# Designing a minibinder against ribosome-binding factor A

A phenylalanine sits near the start of a helix in bacterial ribosome-binding factor A, between a short acidic loop and a stripe of aliphatic side chains. That helix and the neighbouring strands formed the main site for a 78-residue minibinder. Every structure and every effect on binding described here was predicted by computation, and none was measured.

Target sequence: MRSYKRTDRIASLIKQAMSEIFLYEVHDPKIQAAIVSHVIVTPDIGLARIYVRTMLHADEEQRLALLEELANHKGFLRAAMAKKINLMRAPRLEFYFDDFQDEVARIDELLAKLNAPDGFHND

Starting binder: HEPTAEEAVREALRAGLKDPYLIEAATKASIKFLEKVMKSPKSPEEEELAELFYKRLKQGDSRALKYVYEFIQKLKQQ

Computed backbone of the complex, before any changes:
């Protein structure tokens, strides 16, 4: 039986559960202000990678502070998440700051430079 | 025979990045490809792109695979 339908469903459930936990079940202002933007679950459902962002721009110090607070609450967050989605074995959690959209602009700029018609200009 | 990074990523993208086995294969093939690029980059842009994608894929961020595919296509045009 293919497992990707189940892992995709579980990732969606984790995203929803973690968003509610951040807002209503944690008493830390940095975590309450965080947004769960993306969740990736490994095929064996042993690990969930939780990508978080803030509503407003966060500098490096603010990003590290958020990740530190998430790490400090990891046991609570894992237990609360498992309870909400009724998993017999909760995946381990890893937290990452989601700067992917910021990098897309840089990626597109660099890709455009690779496609420059240097042959026409270097002749 | 093992698929190229281009072939593996194409298949993962065709499945909408929803098939974890296709994603795993695409990620592994892409990492090997990117390691080769970083070893002998032909430009600063090529090096920076390869490093960005490598870091993202090592973290398991499969969203990068679409852009790895675009990168491969661009390198073929050089």
């Amino acid at each position: 039986m293919r497992s990707y339908k189940r892992t995709d469903r579980i990732a969606s459930l984790i995203k929803q559960a973690m968003s509610e936990i951040f807002l209503y079940e944690v008493h830390d202002p940095k975590i309450q202000a965080a947004i769960v933007s993306h969740v990736i679950v490994t095929p064996d459902i042993g690990l969930a990678r939780i990508y978080v962002r803030t509503m407003l721009h966060a500098d490096e110090e603010q990003r590290l502070a958020l990740l530190e607070e998430l790490a400090n609450h990891k046991g609570f967050l894992r237990a609360a998440m498992a309870k909400k989605i009724n998993l017999m074995r909760a995946p381990r959690l890893e937290f990452y700051f989601d700067d992917f959209q910021d990098e897309v602009a840089r990626i597109d700029e660099l890709l455009a430079k690779l496609n420059a018609p240097d042959g026409f200009h270097n002749d | 025979h093992e698929p190229t990074a281009e072939e593996a990523v194409r298949e993962a993208l065709r499945a909408g990045l929803k098939d974890p086995y296709l994603i795993e294969a695409a990620t592994k093939a892409s990492i090997k490809f990117l390691e080769k690029v970083m070893k002998s980059p032909k430009s600063p842009e090529e090096e920076e792109l390869a490093e960005l994608f490598y870091k993202r894929l090592k973290q398991g961020d499969s969203r990068a695979l679409k852009y790895v595919y675009e990168f491969i296509q661009k390198l073929k045009q050089q």

The starting design laid its third and fourth helices against the target's Phe100 and the stripe of Val104, Ile107, Leu110, Leu111 and Leu114. Each round mutated the running best and was compared with it.

## The strand edge and the helical stripe

Round 1 tried D61Y+R63Y. The binder's Asp61 had rested on target Tyr51, while Arg63 lay against His38 and Phe100 and formed a salt bridge with Asp98. For this binder, the pair was predicted to hinder binding. Tyr61 reached Ser37, His38 and Phe100 and hydrogen-bonded to Asp98, but Tyr63 kept only Phe100. The new contacts may not have repaid the lost charge pair.

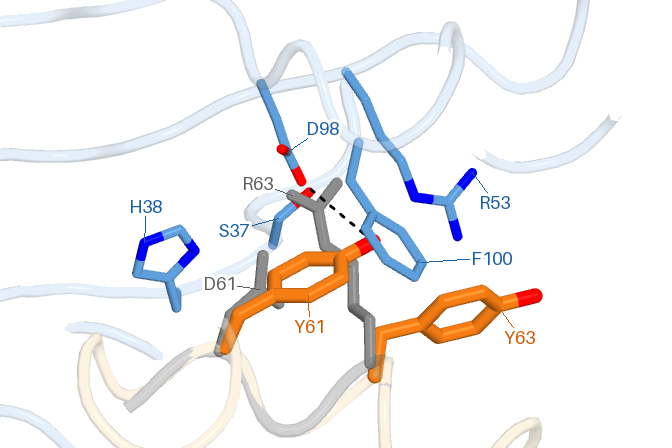
D61Y+R63Y near target His38, Asp98 and Phe100, with the old binder laid onto the new pose (old side chains gray, new ones orange, target residues blue). Only one of the repeated predictions is pictured each time, with dashes for its possible hydrogen bonds; a bond that most other predictions lack is treated as absent in the text.

Round 2 combined L49A+R63I, changing the same arginine and a leucine that touched target Ile107, Leu110, Leu111 and Leu114. What happened to predicted binding was that it fell sharply. The binder could not be placed reliably, perhaps because it had lost hydrophobic bulk and a salt bridge together.

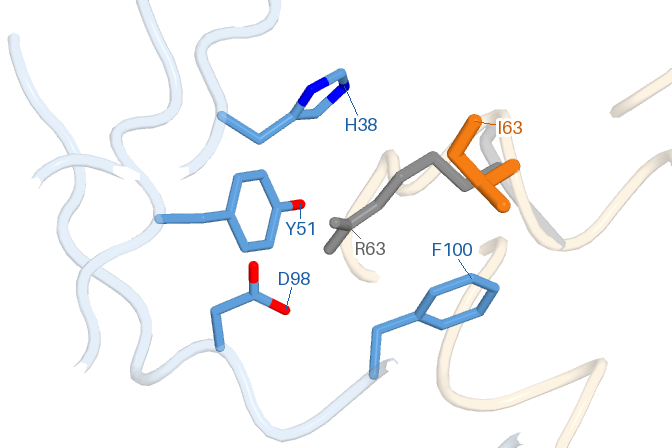
R63I laid onto the earlier pose, beside target His38, Tyr51, Asp98 and Phe100.

Round 3 made E46Q, where the binder's glutamate only grazed target Leu114. Under this mutation, modelled binding was essentially unaffected. Glutamine was equally peripheral, so the charge there seemed to matter little.

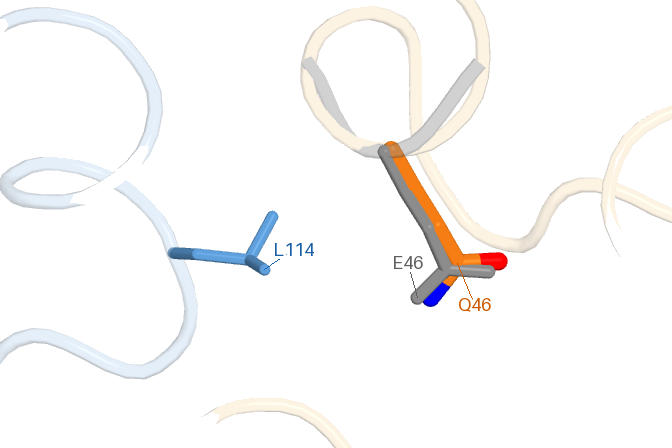
E46Q beside target Leu114.

Round 4 tested R63M alone, at the arginine spanning target His38, Asp98 and Phe100. I'd call it a predicted loser for binding. Methionine retained only His38, although the binder's Phe53 and Ala64 now met Phe100. This isolated change suggested that a long nonpolar chain could not replace arginine's pairing with Asp98.

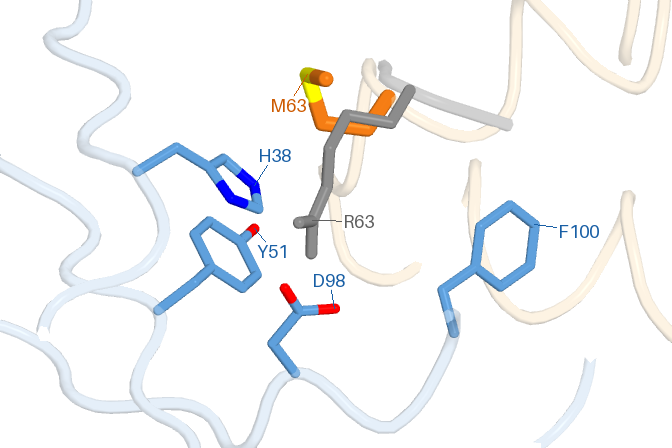
R63M with target His38, Tyr51, Asp98 and Phe100.

Round 5 introduced E45R+F71Q. The binder's Glu45 had lain against target Leu110, Lys113 and Leu114, and Phe71 against Leu111 and Leu114. For this binder, the pair was predicted to hinder binding severely. No dependable arrangement emerged. A positive charge near Lys113 or a polar amide on the leucines could each have been responsible.

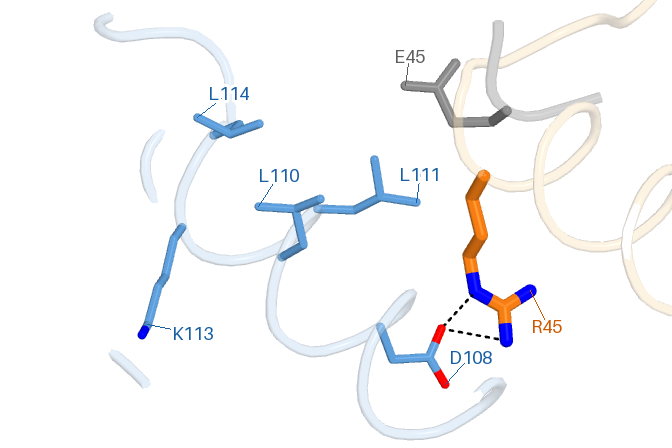
E45R near target Leu110, Lys113 and Leu114.

Round 6 paired E48S+L49I. The binder's Glu48 had bridged to target Arg106 and touched Leu110, next to Leu49 on the stripe. Computed binding went down steeply. Ser48 kept Leu110 without the salt bridge, and Ile49 no longer reached Ile107. Isoleucine branches closer to the backbone than leucine, so shape as well as charge may have contributed.

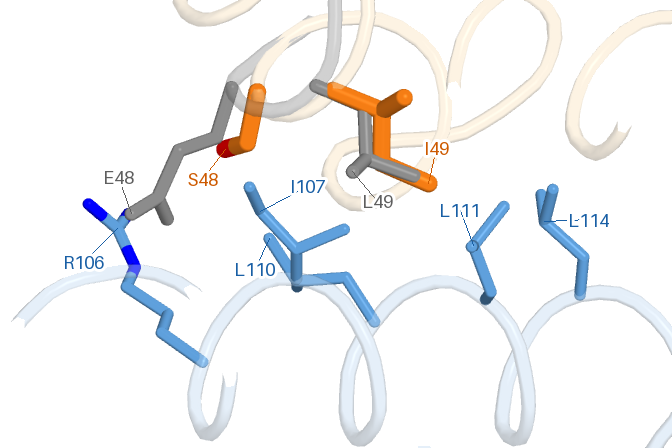
E48S+L49I against target Arg106, Ile107, Leu110, Leu111 and Leu114.

Round 7 made G60D, at a binder loop glycine that brushed target Ile40, Arg49 and Tyr51. Under this mutation, predicted binding was worse, and the starting design remained the running best. Asp60 found no lasting partner, and its neighbour Asp61 lost Tyr51. The turn may have needed glycine's backbone freedom.

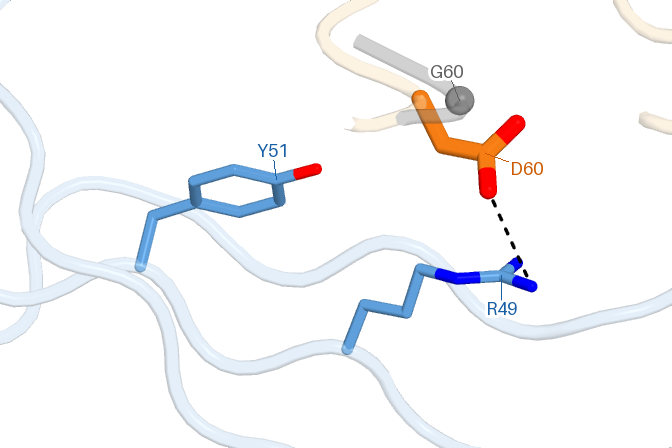
G60D near target Arg49 and Tyr51.

## Around Phe100 and out to Tyr4

Round 8 tried A64Y, where the binder's alanine scarcely reached target Phe100. I'd call it a predicted winner, and it became the running best. Tyr64 settled against Phe100 and Ile107 and hydrogen-bonded to Glu103, while the binder's Leu52 also gained Ile107. The ring probably filled space that alanine had left empty.

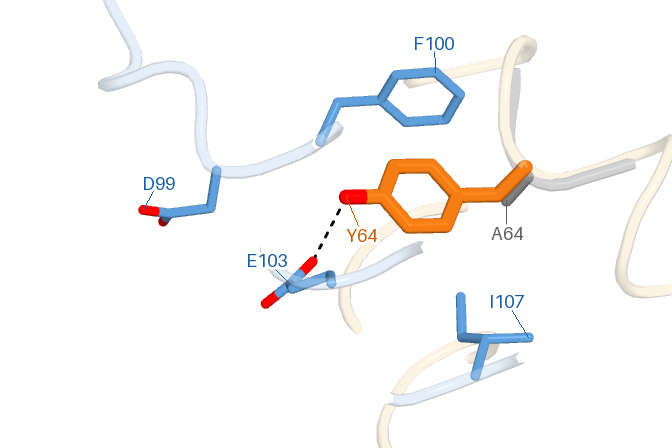
A64Y among target Asp99, Phe100, Glu103 and Ile107.

Round 9 combined P20E+K74M. The binder's Pro20 had touched target Tyr4 and Pro43, and Lys74 had touched Leu111. For this binder, the pair was expected to hinder binding. Glu20 kept only Pro43, Met74 shifted to Asn115, and the binder's Asp19 also left Tyr4. Nonpolar contact lost at either site could have explained the decline.

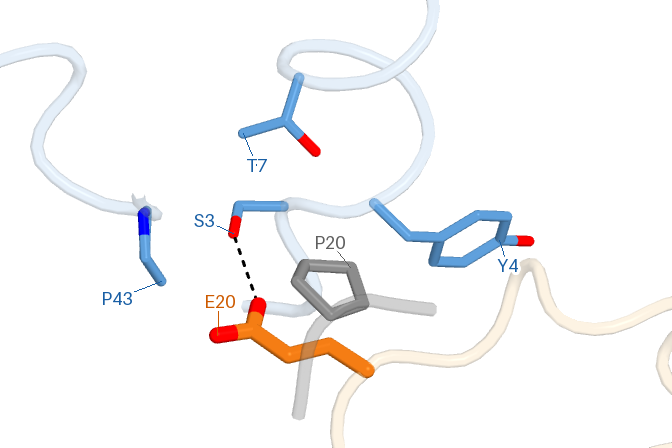
P20E beside target Ser3, Tyr4, Thr7 and Pro43.

Round 10 made Y64L, replacing the tyrosine that met target Phe100, Glu103 and Ile107. What happened to modelled binding was that it went down. Leucine touched only Phe100. Taken with the alanine result, this suggested that the position benefited from tyrosine's reach, and possibly its hydroxyl, beyond simple hydrophobicity.

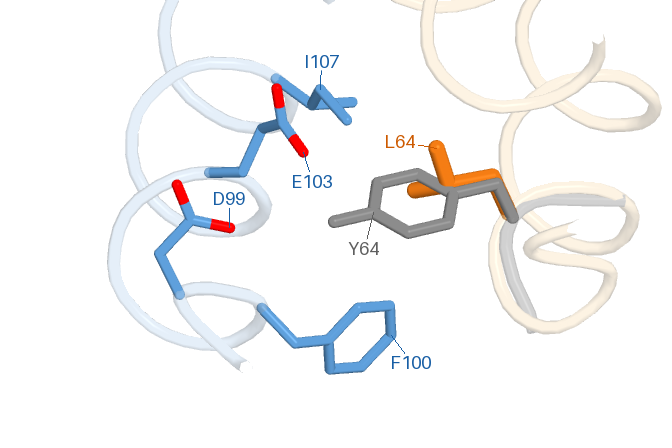
Y64L among target Asp99, Phe100, Glu103 and Ile107.

## The margins of the site

Round 11 introduced E24N+Q59M. The binder's Glu24 had skimmed target Pro43, while Gln59 lay on Tyr96 and made a backbone hydrogen bond with Arg49. Under this pair, predicted binding was better, and both mutations joined the running best. Asn24 pressed against Tyr4 and hydrogen-bonded to it, although the binder's Asp19 lost Tyr4 and a salt bridge with Arg2. Met59 preserved glutamine's contacts with a less polar chain. Either mutation might have supplied the gain.

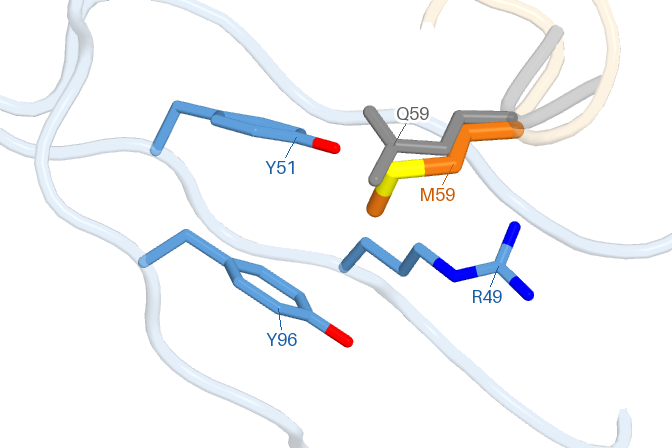
Q59M by target Arg49, Tyr51 and Tyr96, with the old binder laid onto the new pose.

Round 12 tried V37L+Q78L. The binder's Val37 had no regular target partner, and its terminal Gln78 just reached Leu114 and Asn115. I'd call the pair neutral for predicted binding, and it was not kept. Leu37 stayed out of the interface, while Leu78 leaned on Leu114 to no evident benefit.

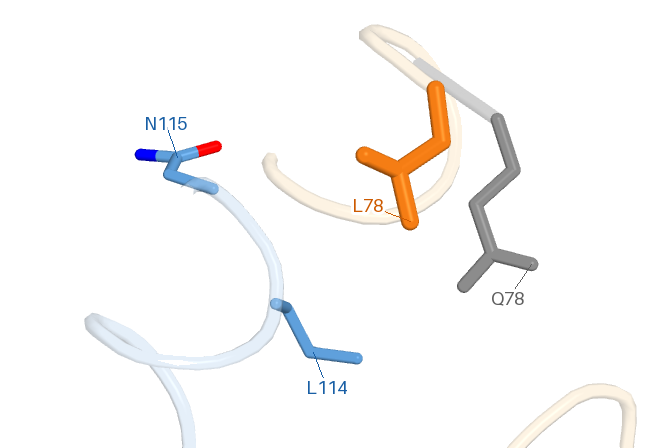
Q78L near target Leu114 and Asn115.

Round 13 paired E48Q+F53W, changing the binder's salt-bridge partner for target Arg106 and a phenylalanine resting on Ile107. For this binder, the pair was predicted to hinder binding greatly. Gln48 offered Arg106 only a neutral hydrogen bond, and Trp53 still touched Ile107. As in round 6, losing the charge pair was a plausible cause, but crowding by tryptophan could not be excluded.

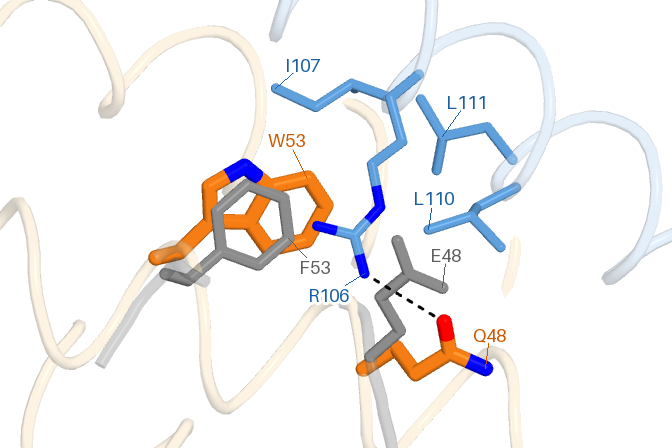
E48Q+F53W against target Arg106, Ile107, Leu110 and Leu111.

Round 14 made M59K, at the methionine engaging target Arg49 and Tyr96. Computed binding dropped a long way. Lysine lost both contacts and only grazed Tyr51. Since uncharged glutamine and methionine had both fitted, repulsion from Arg49 was a likely reason.

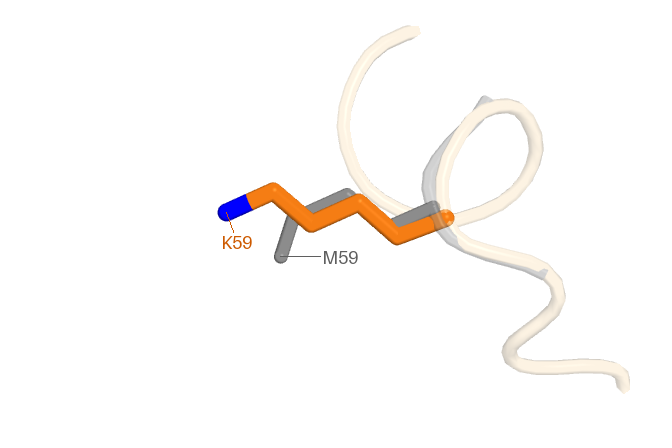
M59K with the old binder laid onto the new pose and no target residue close enough to be drawn.

Round 15 tested Q78L alone, at the binder terminus fringing target Leu114 and Asn115. Under this mutation, predicted binding was about unchanged, so the running best stood. Leucine again met Leu114, but a contact made by a probably mobile chain end appeared to be worth little.

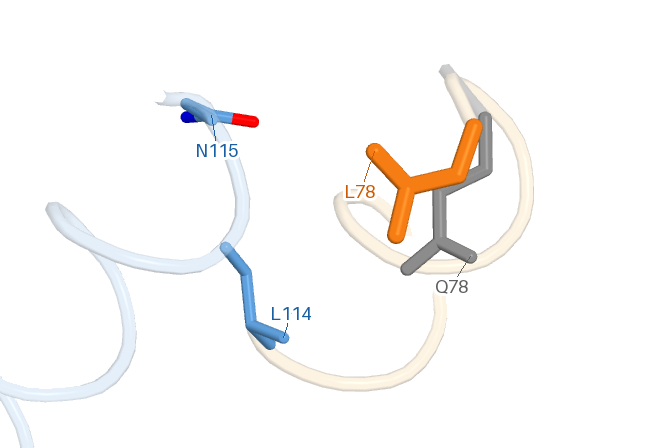
Q78L beside target Leu114 and Asn115.

## The acidic flank of Phe100

Round 16 combined R56H+Y67M. The binder's Arg56 had formed salt bridges with target Asp99 and Glu103, and Tyr67 had covered Phe100, Val104 and Ile107. I'd call the pair a predicted winner, and both mutations were kept. His56 lay against Glu103 and hydrogen-bonded to it, while the binder's Lys55 took up a salt bridge there. Tyr64 traded its hydrogen bond to Glu103 for packing. Met67 kept all three hydrophobic partners, perhaps fitting them more flexibly, though neither mutation was tested alone.

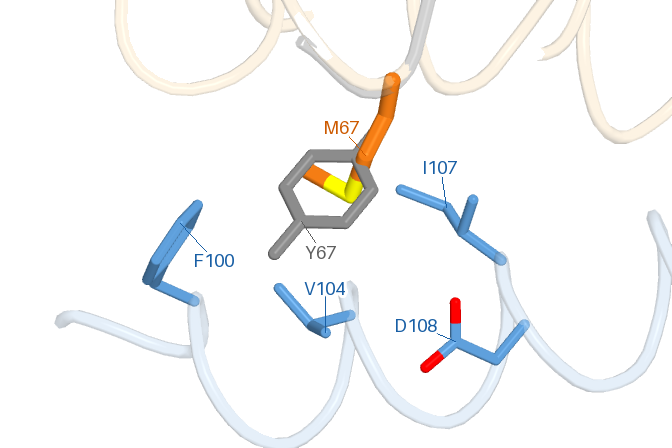
Y67M against target Phe100, Val104, Ile107 and Asp108.

## What the target wants from a binder

The best design overall carried E24N+R56H+Q59M+A64Y+Y67M. Its predicted binding was far better than the starting design's, and its interface was modelled with confidence.

Final binder: HEPTAEEAVREALRAGLKDPYLINAATKASIKFLEKVMKSPKSPEEEELAELFYKHLKMGDSRYLKMVYEFIQKLKQQ

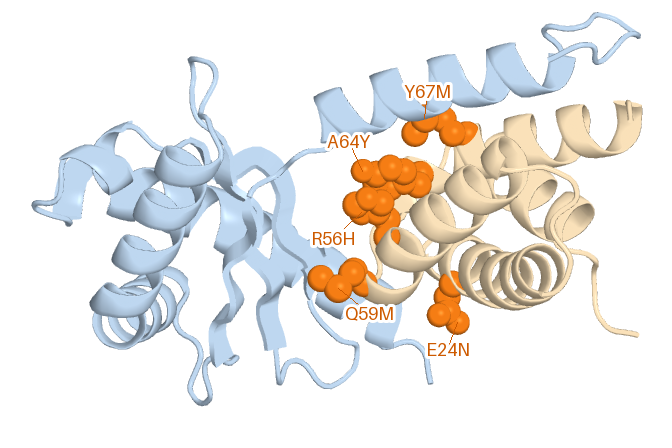
The final complex, with the target pale blue, the binder pale orange and side chains that differ from the start as orange spheres.

The predictions favored a continuous nonpolar surface from the target's Phe100 to Leu114. On the binder, that meant tyrosine at 64 rather than alanine or leucine, supported by Leu49, Phe53, Met67 and Phe71. Around that core they favored Arg63 facing target Asp98, Glu48 facing Arg106, and polar partners for Glu103, supplied by Lys55 and His56. At the margins, they favored an uncharged residue at binder position 59 over target Arg49 and Tyr96, glycine at 60, and contact with target Tyr4 through Pro20 and Asn24. The evidence was most direct for binder positions 59, 60, 63 and 64, which were each mutated alone.

The predictions argued against lysine at 59, aspartate at 60 and removing the charge at 63. Less directly, they warned against neutralizing Glu48 or replacing Leu49 or Phe71 with smaller, differently branched or polar side chains. Not every salt bridge proved necessary, since Arg56 was dispensable when Tyr67 changed with it, and the peripheral mutations at 46 and 78 offered no predicted gain.